# Side-chain substitutions in a minibinder against a PemK/MazF toxin

A binder to this site must cover exposed aliphatic and aromatic side chains while accommodating a neighbouring cluster of positive charges. The target is a type II toxin-antitoxin system PemK/MazF family toxin from Alphaproteobacteria, and the binder is a helical protein of 85 residues. All structures and binding effects described here are computed, and none has been measured.

Target sequence: MLVAFSLPGSTPGGGTILIAWIVMALNFYPRAGQVLMCSFSGFVEPEMIKPRPVVVVSPRLPRRSQIVTVVPISLTEPVPLMPYQVRLSKNYHPDEPDDLPCWAIADHVMNLGLYRLSGFKIGRRKWATPQMTGDDLAAVRDGVLHGLGMFPVAKP

Starting binder sequence: GFSRRERAAYELFEYTFFAMLQNGPSPEELRQFLREAGEVYGPRIVAAGARELVEDEGLDPSSPLYQAYEEVYRELEEEDRRLRQ

A model of the two together, with the target as the first chain:
């Protein structure tokens, strides 16, 4: 019986009750394609430091807990547009127009603790957790591969 | 007021704490949650967010749950004061 998986206790208090409630608030462990609001507290430039949306790009992985792999989303147009910077088909932020341009910055793929993640606040006591389309998610994952140098770029 | 980083942490805490309160935690669960959140998001953020939400939800001040909240709230205020001196 695997019912008794324990979240690894990183604090002396006997576990991570905070993490359990974060998962409850999200209504599930975050899955690939889910778009969430993210805090980058403690990051230092040139890392991303401002709160911004991220998309989960990791599938469910066995024996992994409290961590997801994400790609941040930016409203700043990259010039020039590189293969690891993916123009999304729509803006997933609930408070922004669907057609406001945004890009997944896939060379900034990273592993983050769930305590950095929440849904998007869309009103008093009201939250949304948008799901990225399959086509956009596939494009973002391809962008990650480009950031790792795995998709050859033709050279002149 | 709160910096951009502090506001983001506040919103993260609010999201989870609201879900917790809606599910009827025990007083000890609330204490542990608020203490852990204070370590992760900072005592100032958690004290402010907890106070706002507890007041908004109208928790009975004589209840064990409110007393658990108030105990940790005072701990968080004291820690915030130490960090700011």
């Amino acid at each position: 019986m695997l019912v008794a998986f324990s979240l690894p206790g990183s604090t002396p208090g006997g576990g991570t009750i905070l993490i359990a409630w974060i998962v409850m608030a999200l209504n599930f462990y975050p899955r690939a394609g889910q778009v969430l609001m993210c805090s980058f507290s403690g990051f230092v430039e040139p890392e991303m430091i401002k709160p911004r949306p991220v998309v989960v790009v990791s599938p469910r992985l066995p024996r992994r807990s409290q961590i997801v792999t994400v790609v941040p989303i930016s409203l700043t147009e990259p010039v020039p547009l590189m293969p690891y910077q993916v123009r999304l088909s729509k803006n997933y932020h609930p408070d922004e127009p669907d057609d406001l341009p945004c890009w997944a910055i896939a060379d900034h793929v990273m592993n983050l603790g769930l305590y950095r993640l929440s849904g998007f606040k869309i009103g008093r006591r009201k939250w949304a957790t948008p799901q990225m389309t399959g086509d956009d998610l596939a494009a973002v994952r391809d962008g990650v591969l480009h950031g790792l140098g795995m998709f050859p770029v033709a050279k002149p | 007021g709160f910096s951009r980083r502090e506001r983001a942490a506040y919103e993260l805490f609010e999201y989870t704490f609201f879900a917790m309160l809606q599910n009827g935690p025990s007083p000890e669960e609330l204490r542990q949650f608020l203490r852990e959140a204070g370590e992760v998001y900072g005592p100032r953020i958690v004290a402010a967010g907890a106070r706002e939400l507890v007041e908004d939800e109208g928790l009975d001040p004589s209840s064990p749950l409110y007393q658990a909240y108030e105990e940790v709230y005072r701990e968080l205020e004291e820690e915030d004061r130490r960090l700011r001196q």

Binder helix 1 runs from target P51 to W21, helix 2 lies against target I17, L18 and Y115, and helix 3 reaches target R124 and R125. Each design carries one substitution and is ranked against the reference, the best design so far, which is initially the starting sequence.

## T to V at position 16

Binder T16, in helix 1, rests against target W21 and I22. With valine, the design scores far below the reference and has no reliably predicted binding mode. The two residues are similar in size, so the threonine hydroxyl may matter, although no hydrogen bond to the target is evident.

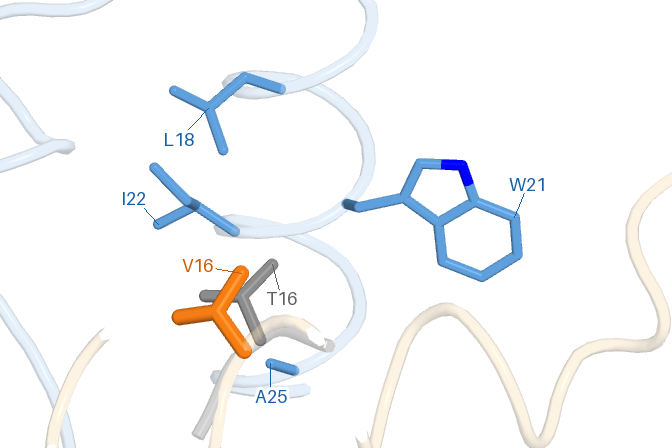
T to V at position 16, overlaid on the reference pose near target W21 and I22, with the old side chain gray, the new one orange and target residues blue. In every panel, a dashed line is a polar contact in that particular model; only those that persist from model to model count as bonds in the text.

## E to K at position 39

In helix 2, binder E39 makes no lasting contact with the target. The lysine design scores far below the reference, and its placement is uncertain. Direct contacts do not explain this, though reversing the charge may be unfavorable near a basic surface.

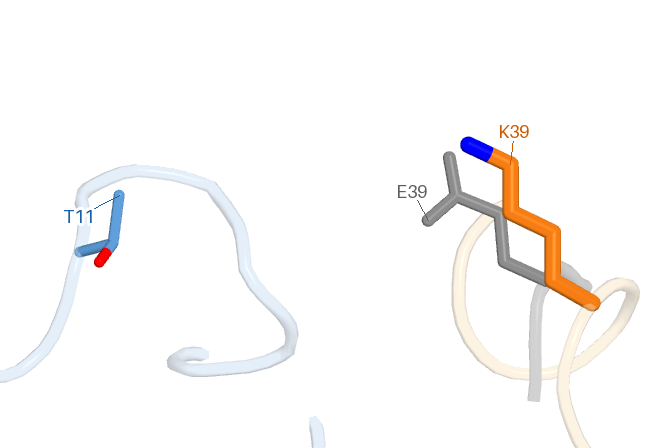
E to K at position 39, with target T11.

## E to D at position 14

Binder E14, in helix 1, forms a salt bridge with target K121 and lies against W127. Aspartate scores far below the reference, leaving no dependable model of the complex. It keeps the charge but is one methylene shorter, which suggests that reach matters.

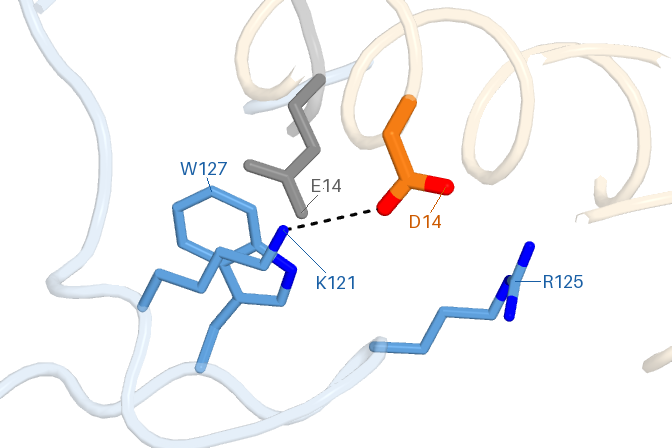
E to D at position 14, with target K121, R125 and W127.

## L to R at position 12

From helix 1, binder L12 contacts target S39, R116, L117 and S118. The arginine design scores far below the reference and cannot be placed with confidence. A long cation probably fits poorly in a packed position beside target R116.

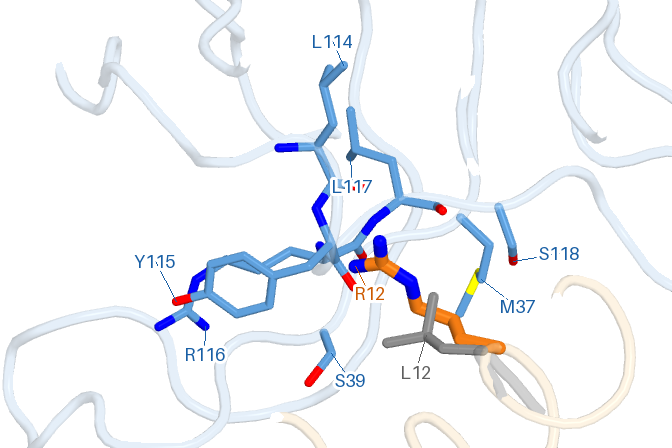
L to R at position 12, overlaid on the reference pose near target S39 and R116 to S118.

## E to W at position 14

This substitution replaces the binder glutamate that pairs with target K121 and touches W127. The result scores far below the reference, with no settled orientation. Any aromatic contact that tryptophan could offer apparently fails to replace the salt bridge.

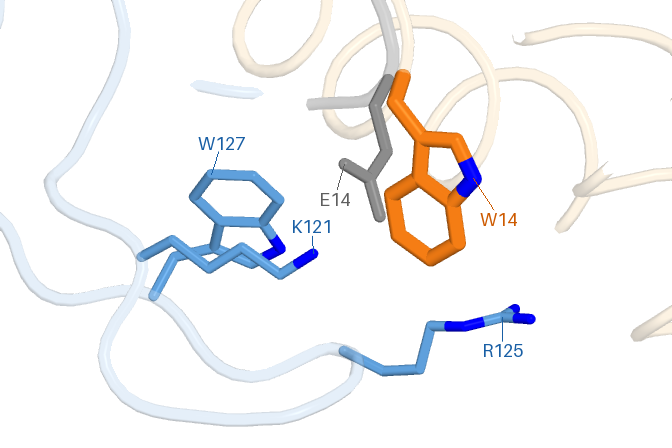
E to W at position 14, overlaid on the reference pose near target K121, R125 and W127.

## V to R at position 40

Binder V40, in helix 2, sits against target L18 and Y115. Arginine here scores far below the reference, and its contacts cannot be assigned. The likely cost is forcing a large, charged group into a compact nonpolar contact.

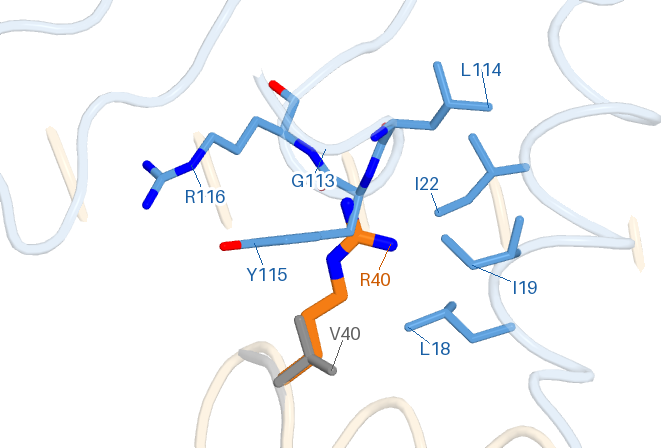
V to R at position 40, overlaid on the reference pose near target L18 and Y115.

## T to R at position 16

Arginine replaces the binder threonine beside target W21 and I22. This design scores below the reference and lacks a well-defined docking position. The hydrophobic target helix may suit arginine poorly, but size and charge cannot be the whole explanation, since valine loses more.

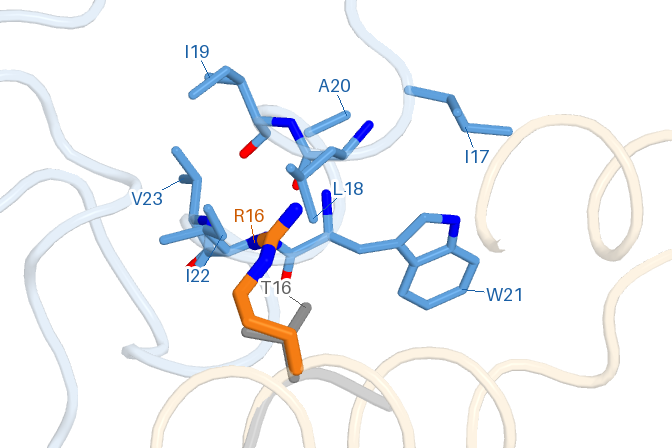
T to R at position 16, overlaid on the reference pose near target L18, W21 and I22.

## F to W at position 33

Binder F33, in helix 2, covers target L18 and W21. The tryptophan design scores far below the reference, and no trustworthy interface emerges. Both residues are aromatic, so the larger indole may simply exceed the available space.

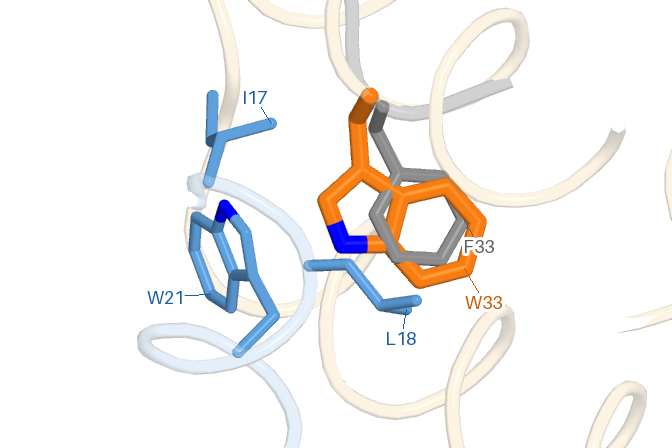
F to W at position 33, overlaid on the reference pose near target I17, L18 and W21.

## R to Y at position 5

Near the start of helix 1, binder R5 only grazes target F43. Tyrosine scores below the reference and leaves the binding mode unresolved. So faint an original contact explains little, although a rigid ring may be awkward at this edge.

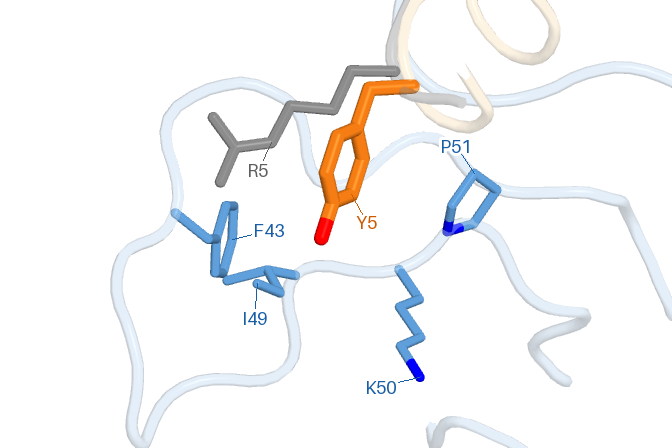
R to Y at position 5, with target F43, I49, K50 and P51.

## Y to M at position 15

Binder Y15, in helix 1, hydrogen-bonds to the backbone of target A25 and contacts A25, L26, S118, G119 and W127. The methionine design scores above the reference and takes its place. M15 gives up the hydrogen bond and the G119 contact but retains the other packing partners. A flexible nonpolar chain may fit this surface well enough to outweigh those losses.

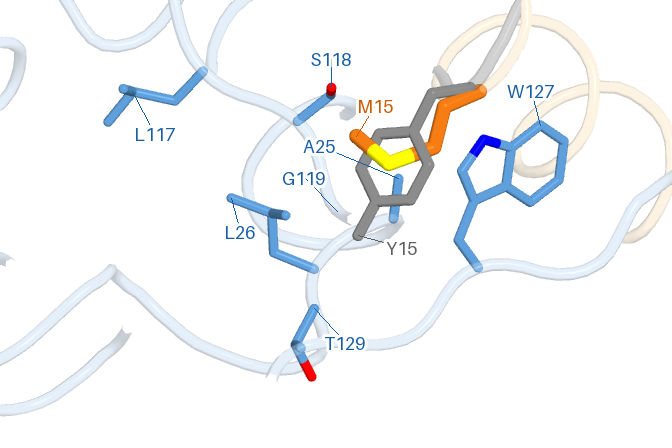
Y to M at position 15, with target A25, L26, S118 and W127.

## R to N at position 5

With M15 in place, binder R5 lies against target S41. Asparagine scores above the reference and is carried forward with M15. N5 forms a hydrogen bond to the backbone of target I49, suggesting that a short amide suits this loop better than the bulkier arginine or tyrosine.

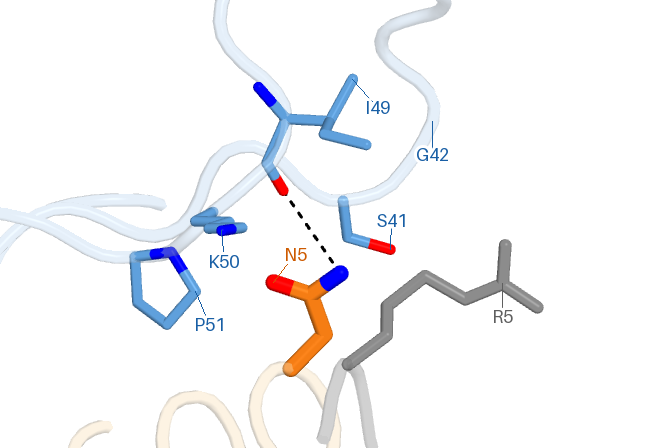
R to N at position 5, with target S41, I49 and P51.

## A to P at position 19

Binder A19, in helix 1, meets target A25. With proline, the design scores far below the reference and yields no credible bound arrangement. Proline lacks a backbone amide hydrogen and probably distorts the helix that carries much of the interface.

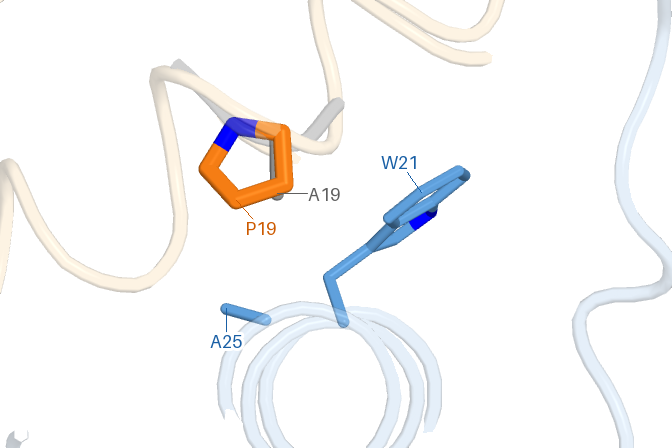
A to P at position 19, overlaid on the reference pose near target W21 and A25.

## E to S at position 14

In the current reference, binder E14 forms salt bridges with both target K121 and R125 and touches W127. The serine design scores far below it, and its position on the target is uncertain. Serine presumably lacks both the charge and the length to engage these basic residues.

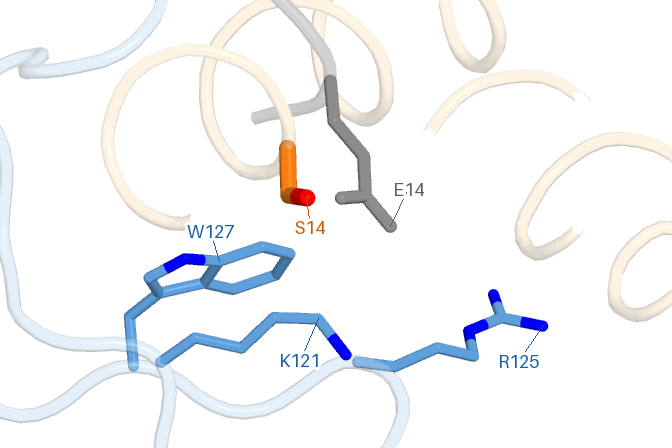
E to S at position 14, with target K121, R125 and W127.

## G to Y at position 24

Binder G24, in the loop after helix 1, brushes target L2. Tyrosine scores below the reference and finds no persistent partner on the target. The substitution may restrict a turn that benefits from glycine's flexibility while adding no packing in return.

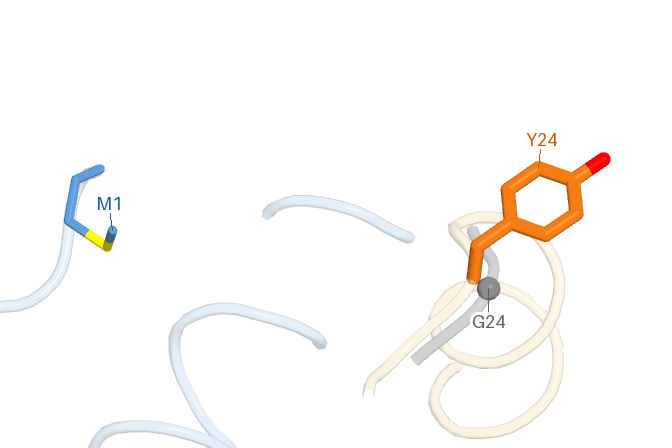
G to Y at position 24, with target M1.

## L to I at position 12

Binder L12 now contacts target R116, L117 and S118. The isoleucine design scores far above the reference and succeeds it, retaining N5 and M15. I12 touches the same three residues, while binder N5 gains a contact with target P51. Branching closer to the backbone may seat helix 1 more snugly, though the contacts alone hardly explain so large a gain.

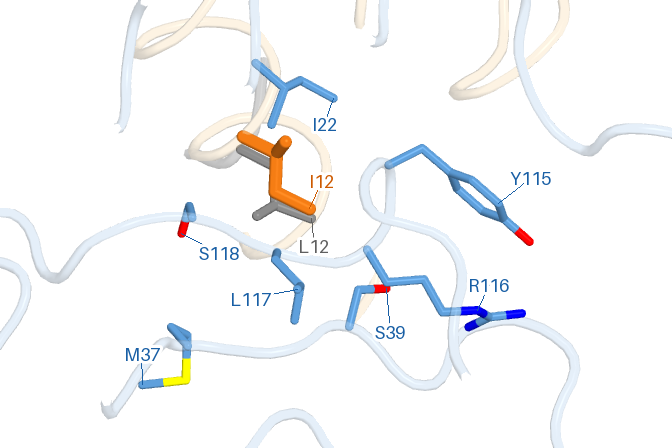
L to I at position 12, with target R116, L117 and S118.

## M to V at position 20

Binder M20, in helix 1, leans on target W21. The valine design scores below the reference. V20 still touches W21, but elsewhere binder E14 loses its salt bridge to target R125, and binder F33 and L53 lose contact with target I17 and R125, respectively. The shorter, branched residue may shift how the whole binder sits.

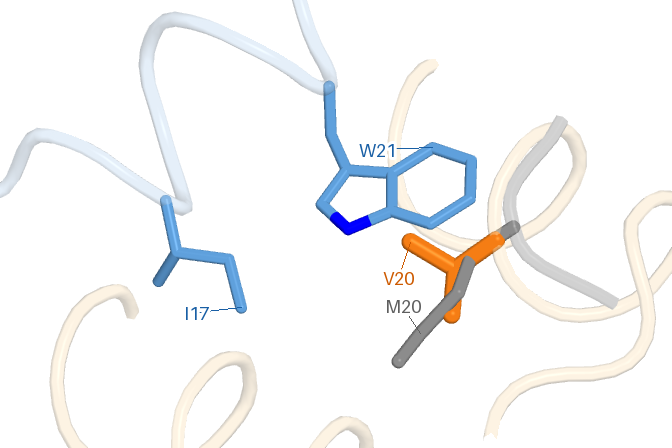
M to V at position 20, with target I17 and W21.

## E to N at position 14

Asparagine replaces the binder glutamate that bridges target K121 and R125 and rests on W127. The design scores far below the reference. N14 only skims K121 and W127, and the contacts of binder N5 with target P51 and binder L53 with target R125 disappear. Together with aspartate, tryptophan and serine, this result suggests that the position needs both negative charge and reach.

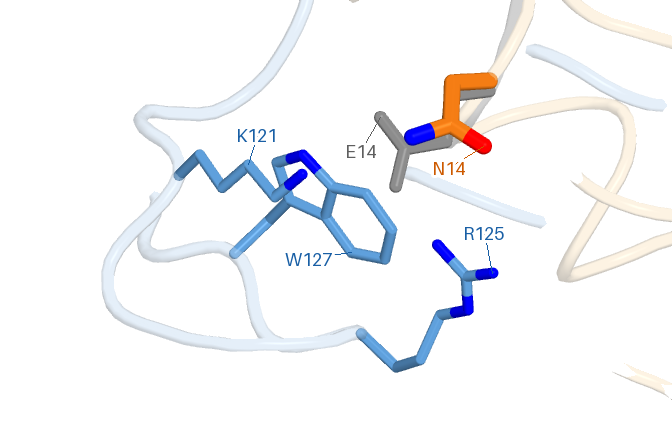
E to N at position 14, with target K121, R125 and W127.

## The design combining N5, I12 and M15

The best design overall carries R to N at position 5, L to I at position 12 and Y to M at position 15. It scores far above the starting design, and its interface is predicted with confidence.

Final binder sequence: GFSRNERAAYEIFEMTFFAMLQNGPSPEELRQFLREAGEVYGPRIVAAGARELVEDEGLDPSSPLYQAYEEVYRELEEEDRRLRQ

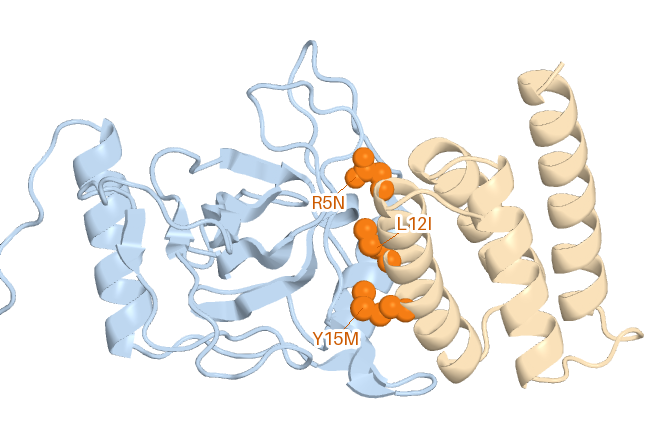
The whole final complex, with the target pale blue, the binder pale orange and the side chains that differ from the start as orange spheres.

## What this target wants from a binder

The predictions favor a closely fitted helix 1, with isoleucine at binder position 12 against target R116 to S118 and a flexible nonpolar residue at position 15 between target A25, L26 and W127. Around target W21 and A25, they prefer binder T16, A19, M20 and F33 to the alternatives tried. Binder V40 extends this packing to target L18 and Y115.

Among polar residues, the predictions favor a short amide at position 5 for the backbone of target I49, and glutamate at position 14 for target K121 and R125. In the model, binder D56 and E57 also pair with target R125, while binder E36 and Y41 hydrogen-bond to the target backbone, although no substitution tests these positions.

The predictions disfavor shortening or neutralizing binder E14, introducing positive charge at positions 12, 16, 39 or 40, adding aromatic bulk at positions 5, 24 or 33, and placing proline at position 19. Even conservative substitutions can change predicted binding greatly, so side-chain length and branching deserve as much attention as chemical class.